# Side-chain substitutions in a minibinder against 4-diphosphocytidyl-2C-methyl-D-erythritol synthase

A surface that mixes greasy side chains with exposed backbone poses two chemical problems at once. A binder must cover the nonpolar parts, and it must replace the hydrogen bonds to water that the backbone loses on burial. This was the task for a 65-residue minibinder against 4-diphosphocytidyl-2C-methyl-D-erythritol synthase from Actinomycetota. All structures and effects on binding described here were computed predictions, and none was measured.

Target sequence, possibly one domain of the enzyme: MNLALTVLSGTAEPEFVLVHDAARALTPPALVARVVEALRDGYAAVVPVLPLSDTIKAVDANGVVLGTPERAGLRAVQTPQGFTTDLLLRSYQRGSLDLPAAEYTDDASLVEHIGGQVQVVDGDPLAFKITTKLDLLLAQAIVRG

Starting binder: MSDEDEKIKEAFREFIKLIFPGDDEETIDAFVKNLFDLYEAVRGKDVPFILIAEFIEEILESLRQ

Here is the predicted structure of the unmutated complex.
């Protein structure tokens, strides 16, 4: 179940919307600026990404390695993710009818599902998602300097 | 700081506490400040900022223990 907090800037019909995972609590403002800049350049869906540092293996249901995908074409996705308002709304309406919410890991996946194009921008290592105790310890160390 | 800014920070604080229950107040304060800085970075640019927390049912179950 997703919980959302909407903070509006006073615009009733905004052209763009940013969706941010609050668990990425140390996300720097410069990353947000890159997403907004890309939206203003004409892209309808924008996600920040990082290259993968680890080798990734494809596996089958029995745990047998199927192969090693090329990392150069893969990215780890972050937030904030930016969208034109129309595209995001259409993606939610269509996506919720077609597949359960558990099959979509982020809002960009909903856009992809309806055939929308998603553009990447550079992410930031500080925008890591705090999901484990180790992540939280790292975040605390960064906060304390 | 305006009364509206304080209300926004309190909303962020409540949201962060749902995600990170039981964390210390110094860390919570820093997260709230950083989220507010992100909001500040966009509110003058006419782009609304939607903050979400991804609460999966298993995360909610862990909070109940």
């Amino acid at each position: 179940m997703n919980l959302a907090l909407t903070v509006l800037s006073g615009t009733a019909e905004p052209e763009f919307v940013l969706v941010h995972d609050a668990a990425r609590a140390l996300t720097p403002p410069a990353l947000v600026a890159r997403v907004v800049e890309a939206l203003r350049d004409g892209y309808a869906a924008v996600v920040p990404v990082l290259p993968l540092s680890d080798t990734i293996k494809a596996v089958d249901a029995n745990g047998v390695v199927l192969g090693t995908p090329e990392r150069a074409g893969l990215r780890a996705v972050q937030t904030p993710q930016g969208f034109t308002t129309d595209l995001l709304l259409r993606s939610y309406q269509r996506g919720s009818l077609d597949l359960p919410a558990a099959e979509y890991t982020d809002d960009a996946s909903l856009v992809e599902h309806i055939g929308g194009q998603v553009q990447v921008v550079d992410g930031d290592p500080l925008a890591f998602k705090i999901t484990t105790k180790l992540d939280l310890l790292l975040a605390q160390a960064i906060v304390r300097g | 700081m305006s009364d509206e800014d304080e209300k926004i920070k309190e909303a962020f604080r409540e949201f962060i506490k749902l995600i990170f229950p039981g964390d210390d107040e110094e860390t919570i304060d820093a997260f709230v400040k950083n989220l507010f800085d992100l909001y500040e970075a966009v509110r003058g640019k006419d782009v609304p900022f939607i903050l979400i927390a991804e609460f999966i049912e298993e995360i909610l179950e862990s909070l109940r223990q």

In the starting model, binder residues 47–55 formed a strand that paired with target backbone on both sides, along M1–V7 and L18–A22. The binder's first helix covered target L3, L5 and V7, while its second lay across the loop around target A25–T27 and the helix bearing L136–R144. Each variant was made from the running best and compared with it. Substitutions always refer to the binder.

## Variant 1: F15G+N34T

F15G+N34T reduced predicted binding. Binder F15 had covered target L3, A4, L5 and A22, whereas glycine made no lasting contact. Binder N34 had hydrogen-bonded to the backbone of target A25 and T27, while the shorter threonine merely rested against A25 and L26. Either loss could have mattered, and glycine also tends to destabilize helices.

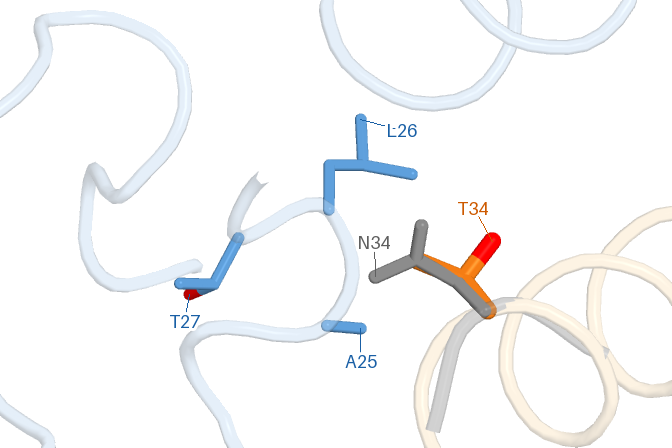
N34T beside target A25, L26 and T27, with the old side chain in gray, the new one in orange and target residues in blue. Here and below, any dashes link polar atoms that lie close in one sampled model; the text counts only contacts that most of the models share.

## Variant 2: D24N+N34L

D24N+N34L ranked worse than the starting design. Neutralizing binder D24 removed its salt bridge with target R144. Leucine at 34 still touched target L26, but its hydrocarbon side chain could not hydrogen-bond to the loop. Binder T27 gained a hydrogen bond to target Q140, which apparently did not make up for these polar losses.

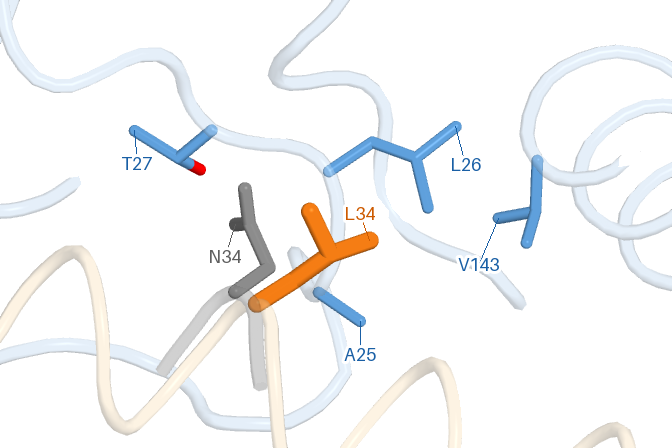
N34L with target A25, L26, T27 and V143.

## Variant 3: N34Y

On its own, N34Y was predicted to diminish binding. Tyrosine lay against target L26 and V143 but made neither of the asparagine's backbone hydrogen bonds, and binder I8 lost touch with target V7. This single substitution suggested that a polar group placed against the loop was worth more than extra nonpolar surface.

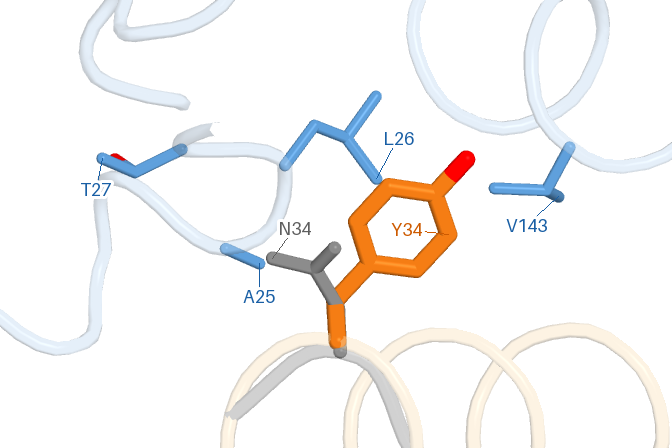
N34Y with target A25, L26, T27 and V143.

## Variant 4: I19F+V47L

With I19F+V47L, predicted binding was reduced. Phenylalanine at 19 kept the contact with target A22 and added A23. Leucine at 47 retained target F16, exchanged L18 for V36, and formed a backbone hydrogen bond to S9. Meanwhile, binder I8 and A11 lost their contacts with target V7 and L5, so the larger side chains may have disturbed the seating of the first helix.

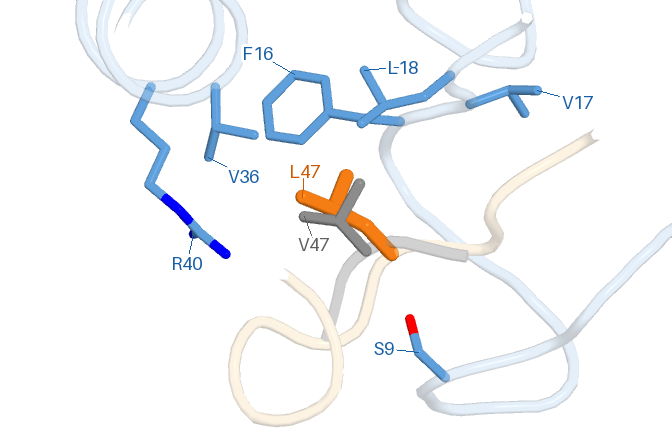
V47L with target S9, F16, V17, L18, V36 and R40.

## Variant 5: L38N+I56E

L38N+I56E improved predicted binding and became the running best. Binder L38 had leaned on target T27, P29 and V32. Asparagine kept the V32 contact and hydrogen-bonded to the backbone of T27, while binder A41 also reached V32. Position 56 only grazed target M1, whether as isoleucine or glutamate.

Satisfying more of the loop's backbone was a plausible source of the gain. However, the glutamate was never tested separately, and the hydrogen bond to target Q140 also passed from binder D23 to D24.

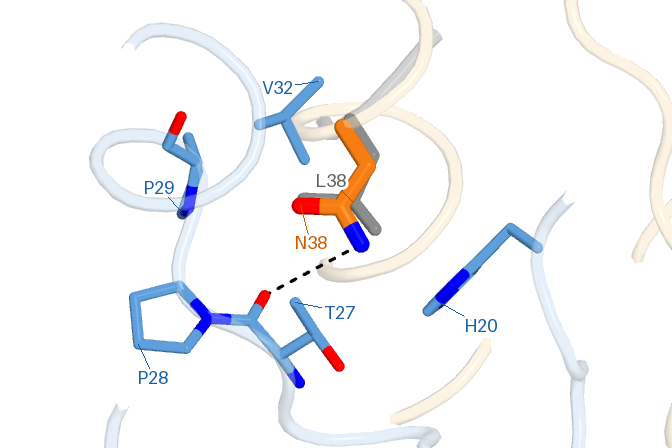
L38N with target H20, T27, P28, P29 and V32.

## Variant 6: F12R+K45Y

F12R+K45Y was predicted to diminish binding. Binder F12 had covered target L5 and V7, but arginine found no stable partner on this greasy patch, and binder I8 also came away from V7. Tyrosine at 45 lay against target V36 and R40, losing the backbone hydrogen bond to R40 seen with lysine. Uncovering the patch may have been costly, though the effects could not be separated.

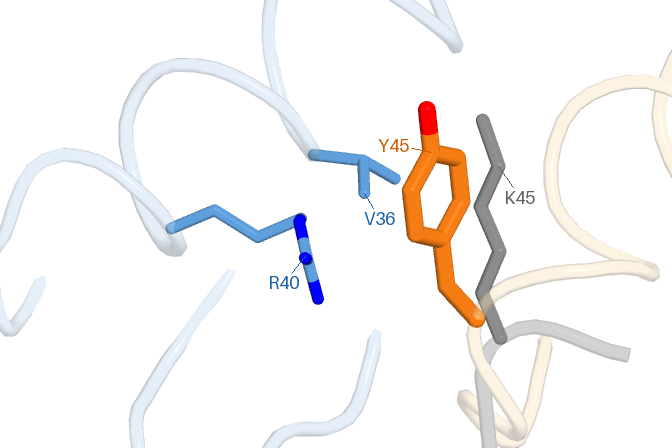
K45Y with target V36 and R40.

## Variant 7: I19N

I19N ranked better and was carried forward. Isoleucine had touched target A22, whereas asparagine only brushed L3. Elsewhere, binder P48 gained a backbone hydrogen bond with target E15 and binder E26 reached V143, but binder N34 lost its bond to A25 while keeping the one to T27. These mixed changes did not clearly explain the gain, which may have been indirect.

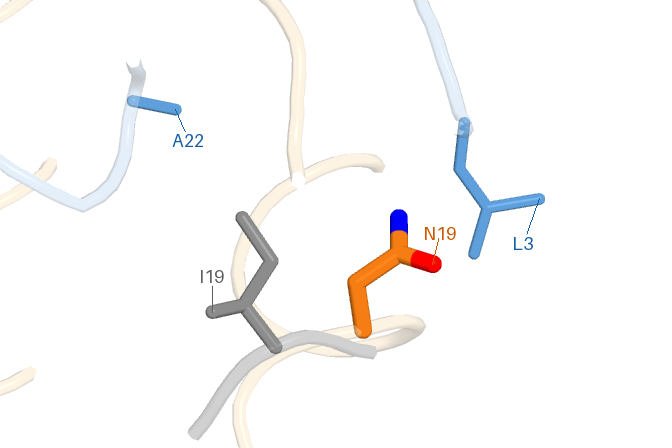
I19N with target L3 and A22.

## Variant 8: D23L+L60I

Predicted binding was reduced by D23L+L60I. Leucine at 23 reached target L136, where the aspartate had no persistent contact in the running best. Position 60 stayed marginal, skimming target M1 instead of L3. Other contacts came and went without an evident cause for the decline. Adding a hydrophobic contact had not been enough to help.

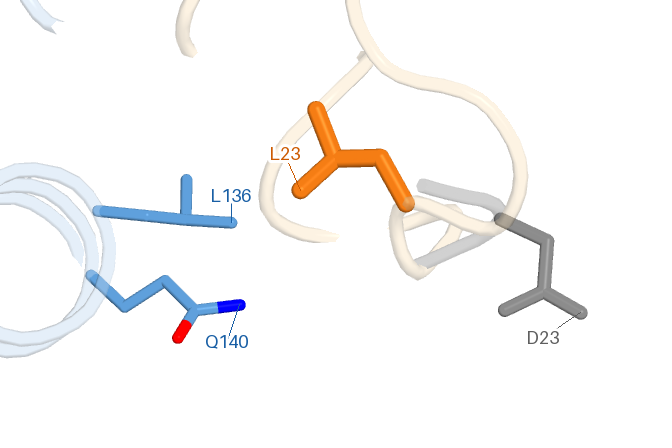
D23L with target L136 and Q140.

## Variant 9: F15A+P48R

F15A+P48R was predicted to boost binding and became the running best, with a shift in the binder's pose. Alanine at 15 kept only L5 of the phenylalanine's target partners L3, A4 and L5. Binder P48 had touched target A12 and E13 and paired with the backbone of E15. Arginine instead lay along target L8, P14 and V17, hydrogen-bonded to the backbone of A12, and paired its own backbone with F16 and L18.

Unlike proline, arginine has a backbone NH to donate, and its long side chain offers both nonpolar surface and a polar tip. That could have suited this strand position, while the smaller alanine may have let the helix settle differently. Neither substitution was tested alone.

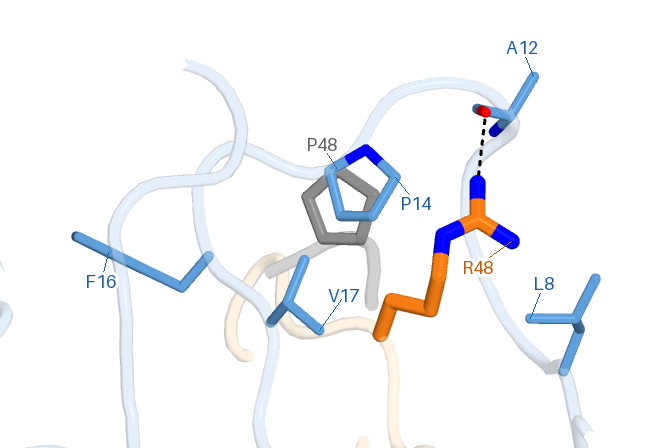
P48R with target L8, A12, P14, F16 and V17, the old binder laid onto the new pose.

## Variant 10: Y39Q

Y39Q ranked worse. Both tyrosine and glutamine barely reached target S9, so direct contacts did not explain the result. Further away, binder L51 and F55 lost their backbone hydrogen bonds with target L5 and M1. The aromatic ring may have supported the binder's own fold and thereby helped position its strand.

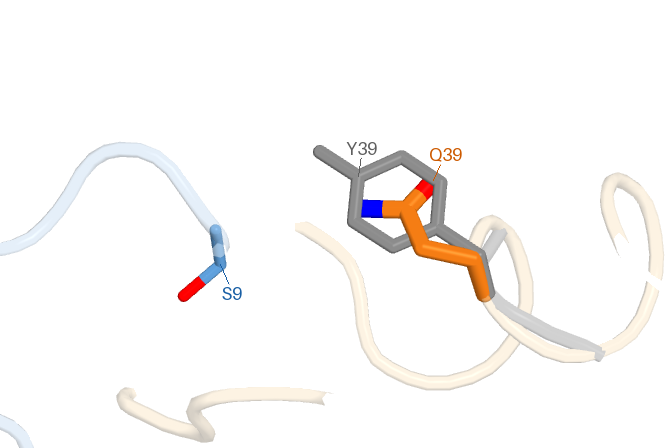
Y39Q with target S9.

## Variant 11: Y39V+K45V

Y39V+K45V also reduced predicted binding. Valine at 39 reached target V7, which the tyrosine no longer did. Valine at 45 met target F16 and V36 but gave up the lysine's contact and backbone hydrogen bond with R40. Both replacements tried at 45 lost that bond, yet each came with a second substitution, and changing Y39 alone had already been unfavorable.

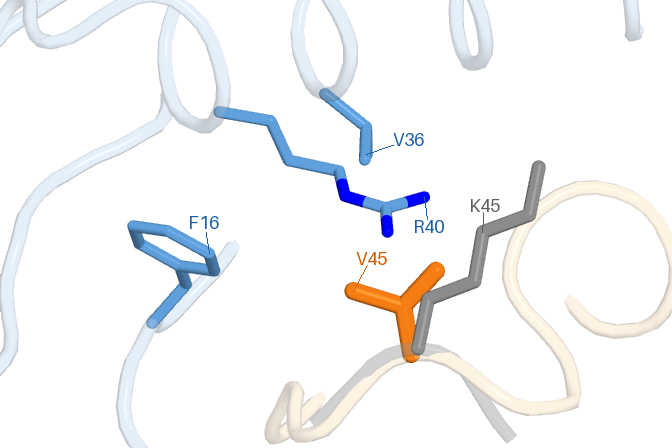
K45V with target F16, V36 and R40.

## Variant 12: D24E+D46G

D24E+D46G left predicted binding essentially unchanged, so the running best was kept. Glutamate at 24 preserved the salt bridge with target R144. Glycine at 46 retained the backbone pairing with target E15 and F16, shedding the aspartate's other contacts along with its like-charge approach to E15. Relief of that repulsion may have offset the losses, which included pairing of binder L51 and A53 with target L5 and L3.

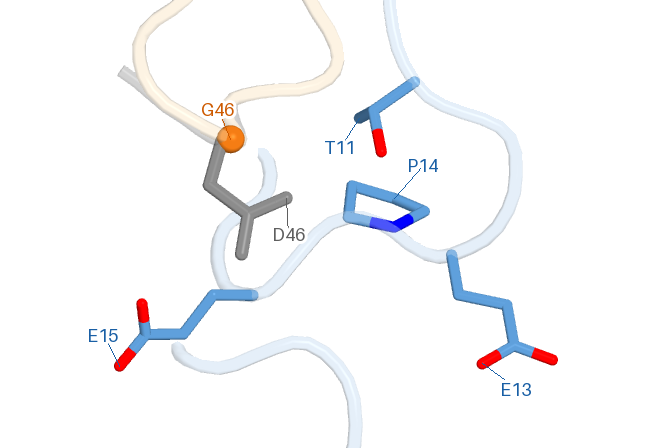
D46G with target T11, E13, P14 and E15.

## Variant 13: A11I+I59V

A11I+I59V ranked about level with the running best and was not retained. Isoleucine at 11 touched target L5, which alanine had not reliably reached, while position 59 remained off the interface. Binder L35 lost its contact with target A25, so one small nonpolar contact may simply have replaced another.

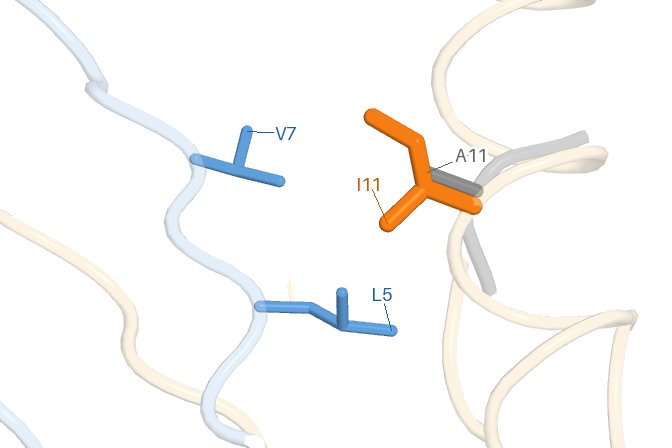
A11I with target L5 and V7.

## Variant 14: F12Y+N34S

Predicted binding was about the same with F12Y+N34S, and the pair was set aside. Tyrosine at 12 preserved the ring's contact with target V7 and added a hydrogen bond to S9. Serine at 34 kept the hydrogen bond to the backbone of target A25 but lost those contacts that asparagine had made with L26 and T27. Each replacement thus conserved part of the original chemistry, which may explain the tolerance.

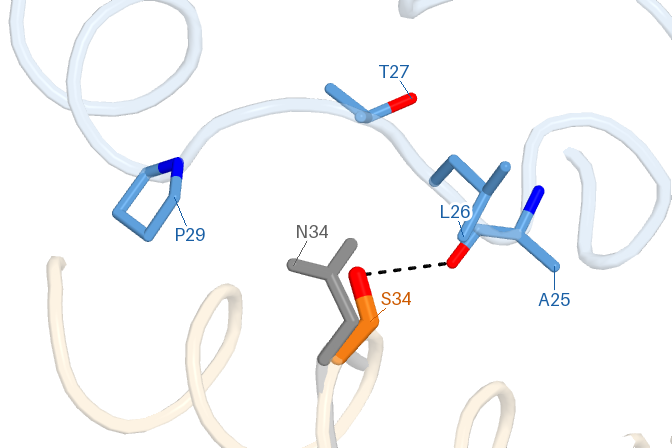
N34S with target A25, L26, T27 and P29.

## Variant 15: N34S+D37Q

N34S+D37Q likewise made no clear difference to predicted binding, and the running best stood. Serine again bonded only to the backbone of target A25, while position 37 hardly met target P29 before or after. Serine had now been tolerated with different partners. Threonine, leucine and tyrosine, tried in the starting design, had all failed to hydrogen-bond to the loop, suggesting that keeping such a bond was what mattered.

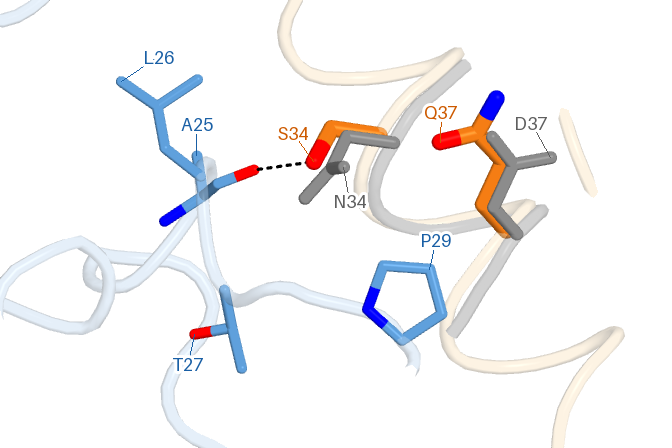
N34S+D37Q with target A25, L26, T27 and P29.

## Variant 16: I8E

I8E sharply reduced predicted binding. Isoleucine had rested on target V7, whereas glutamate made no lasting contact. Binder F12 also lost V7, and binder R48 lost target L8 and V17. A carboxylate is costly to bury against hydrocarbon, and it probably loosened this whole nonpolar cluster.

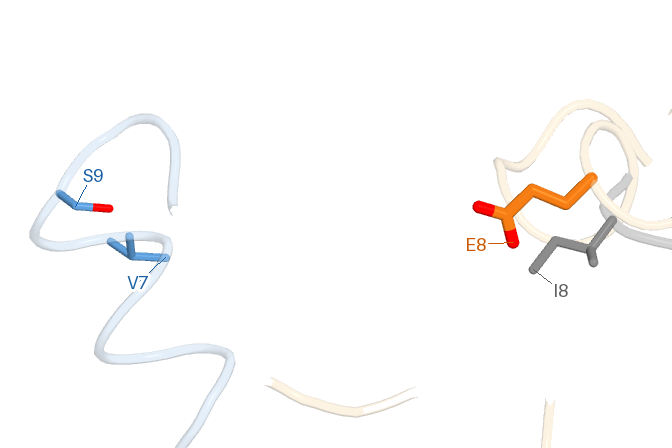
I8E with target V7 and S9.

## The resulting design

The overall best was variant 9, carrying F15A+I19N+L38N+P48R+I56E. It ranked far better than the start, and its interface was predicted with confidence.

Final binder: MSDEDEKIKEAFREAIKLNFPGDDEETIDAFVKNLFDNYEAVRGKDVRFILIAEFEEEILESLRQ

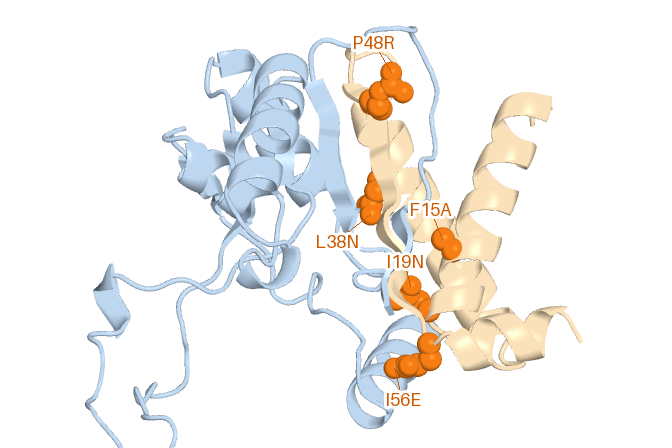
The whole final complex, with the target in pale blue, the binder in pale orange and side chains that differ from the start as orange spheres.

## What this target wants from a binder

The predictions favored a binder strand, with its preceding loop, that paired with target M1–L5 on one side and E15–A22 on the other. Nonpolar binder V47, F49, I50, L51, I52 and F55 lined this strand, and arginine at 48 was favored together with alanine at 15. Binder F31 covered target A25, L26, I130, L136, A139 and V143 in the final model, although it was never varied.

Over target V7, the predictions favored hydrophobic isoleucine at binder position 8 and an aromatic ring at 12. Against the backbone of target A25–T27, they favored small hydrogen-bonding side chains: asparagine or serine at 34, and probably asparagine at 38. Asparagine was also preferred to isoleucine at 19. Acidic binder residues at 24 and 26 met target R144, and binder E54 met K129.

The clearest things to avoid were a negative charge at binder position 8, a side chain at 34 that left the loop's backbone without a partner, and replacement of binder Y39 despite its slight target contact. Added hydrophobic contacts alone did not reliably improve predicted binding.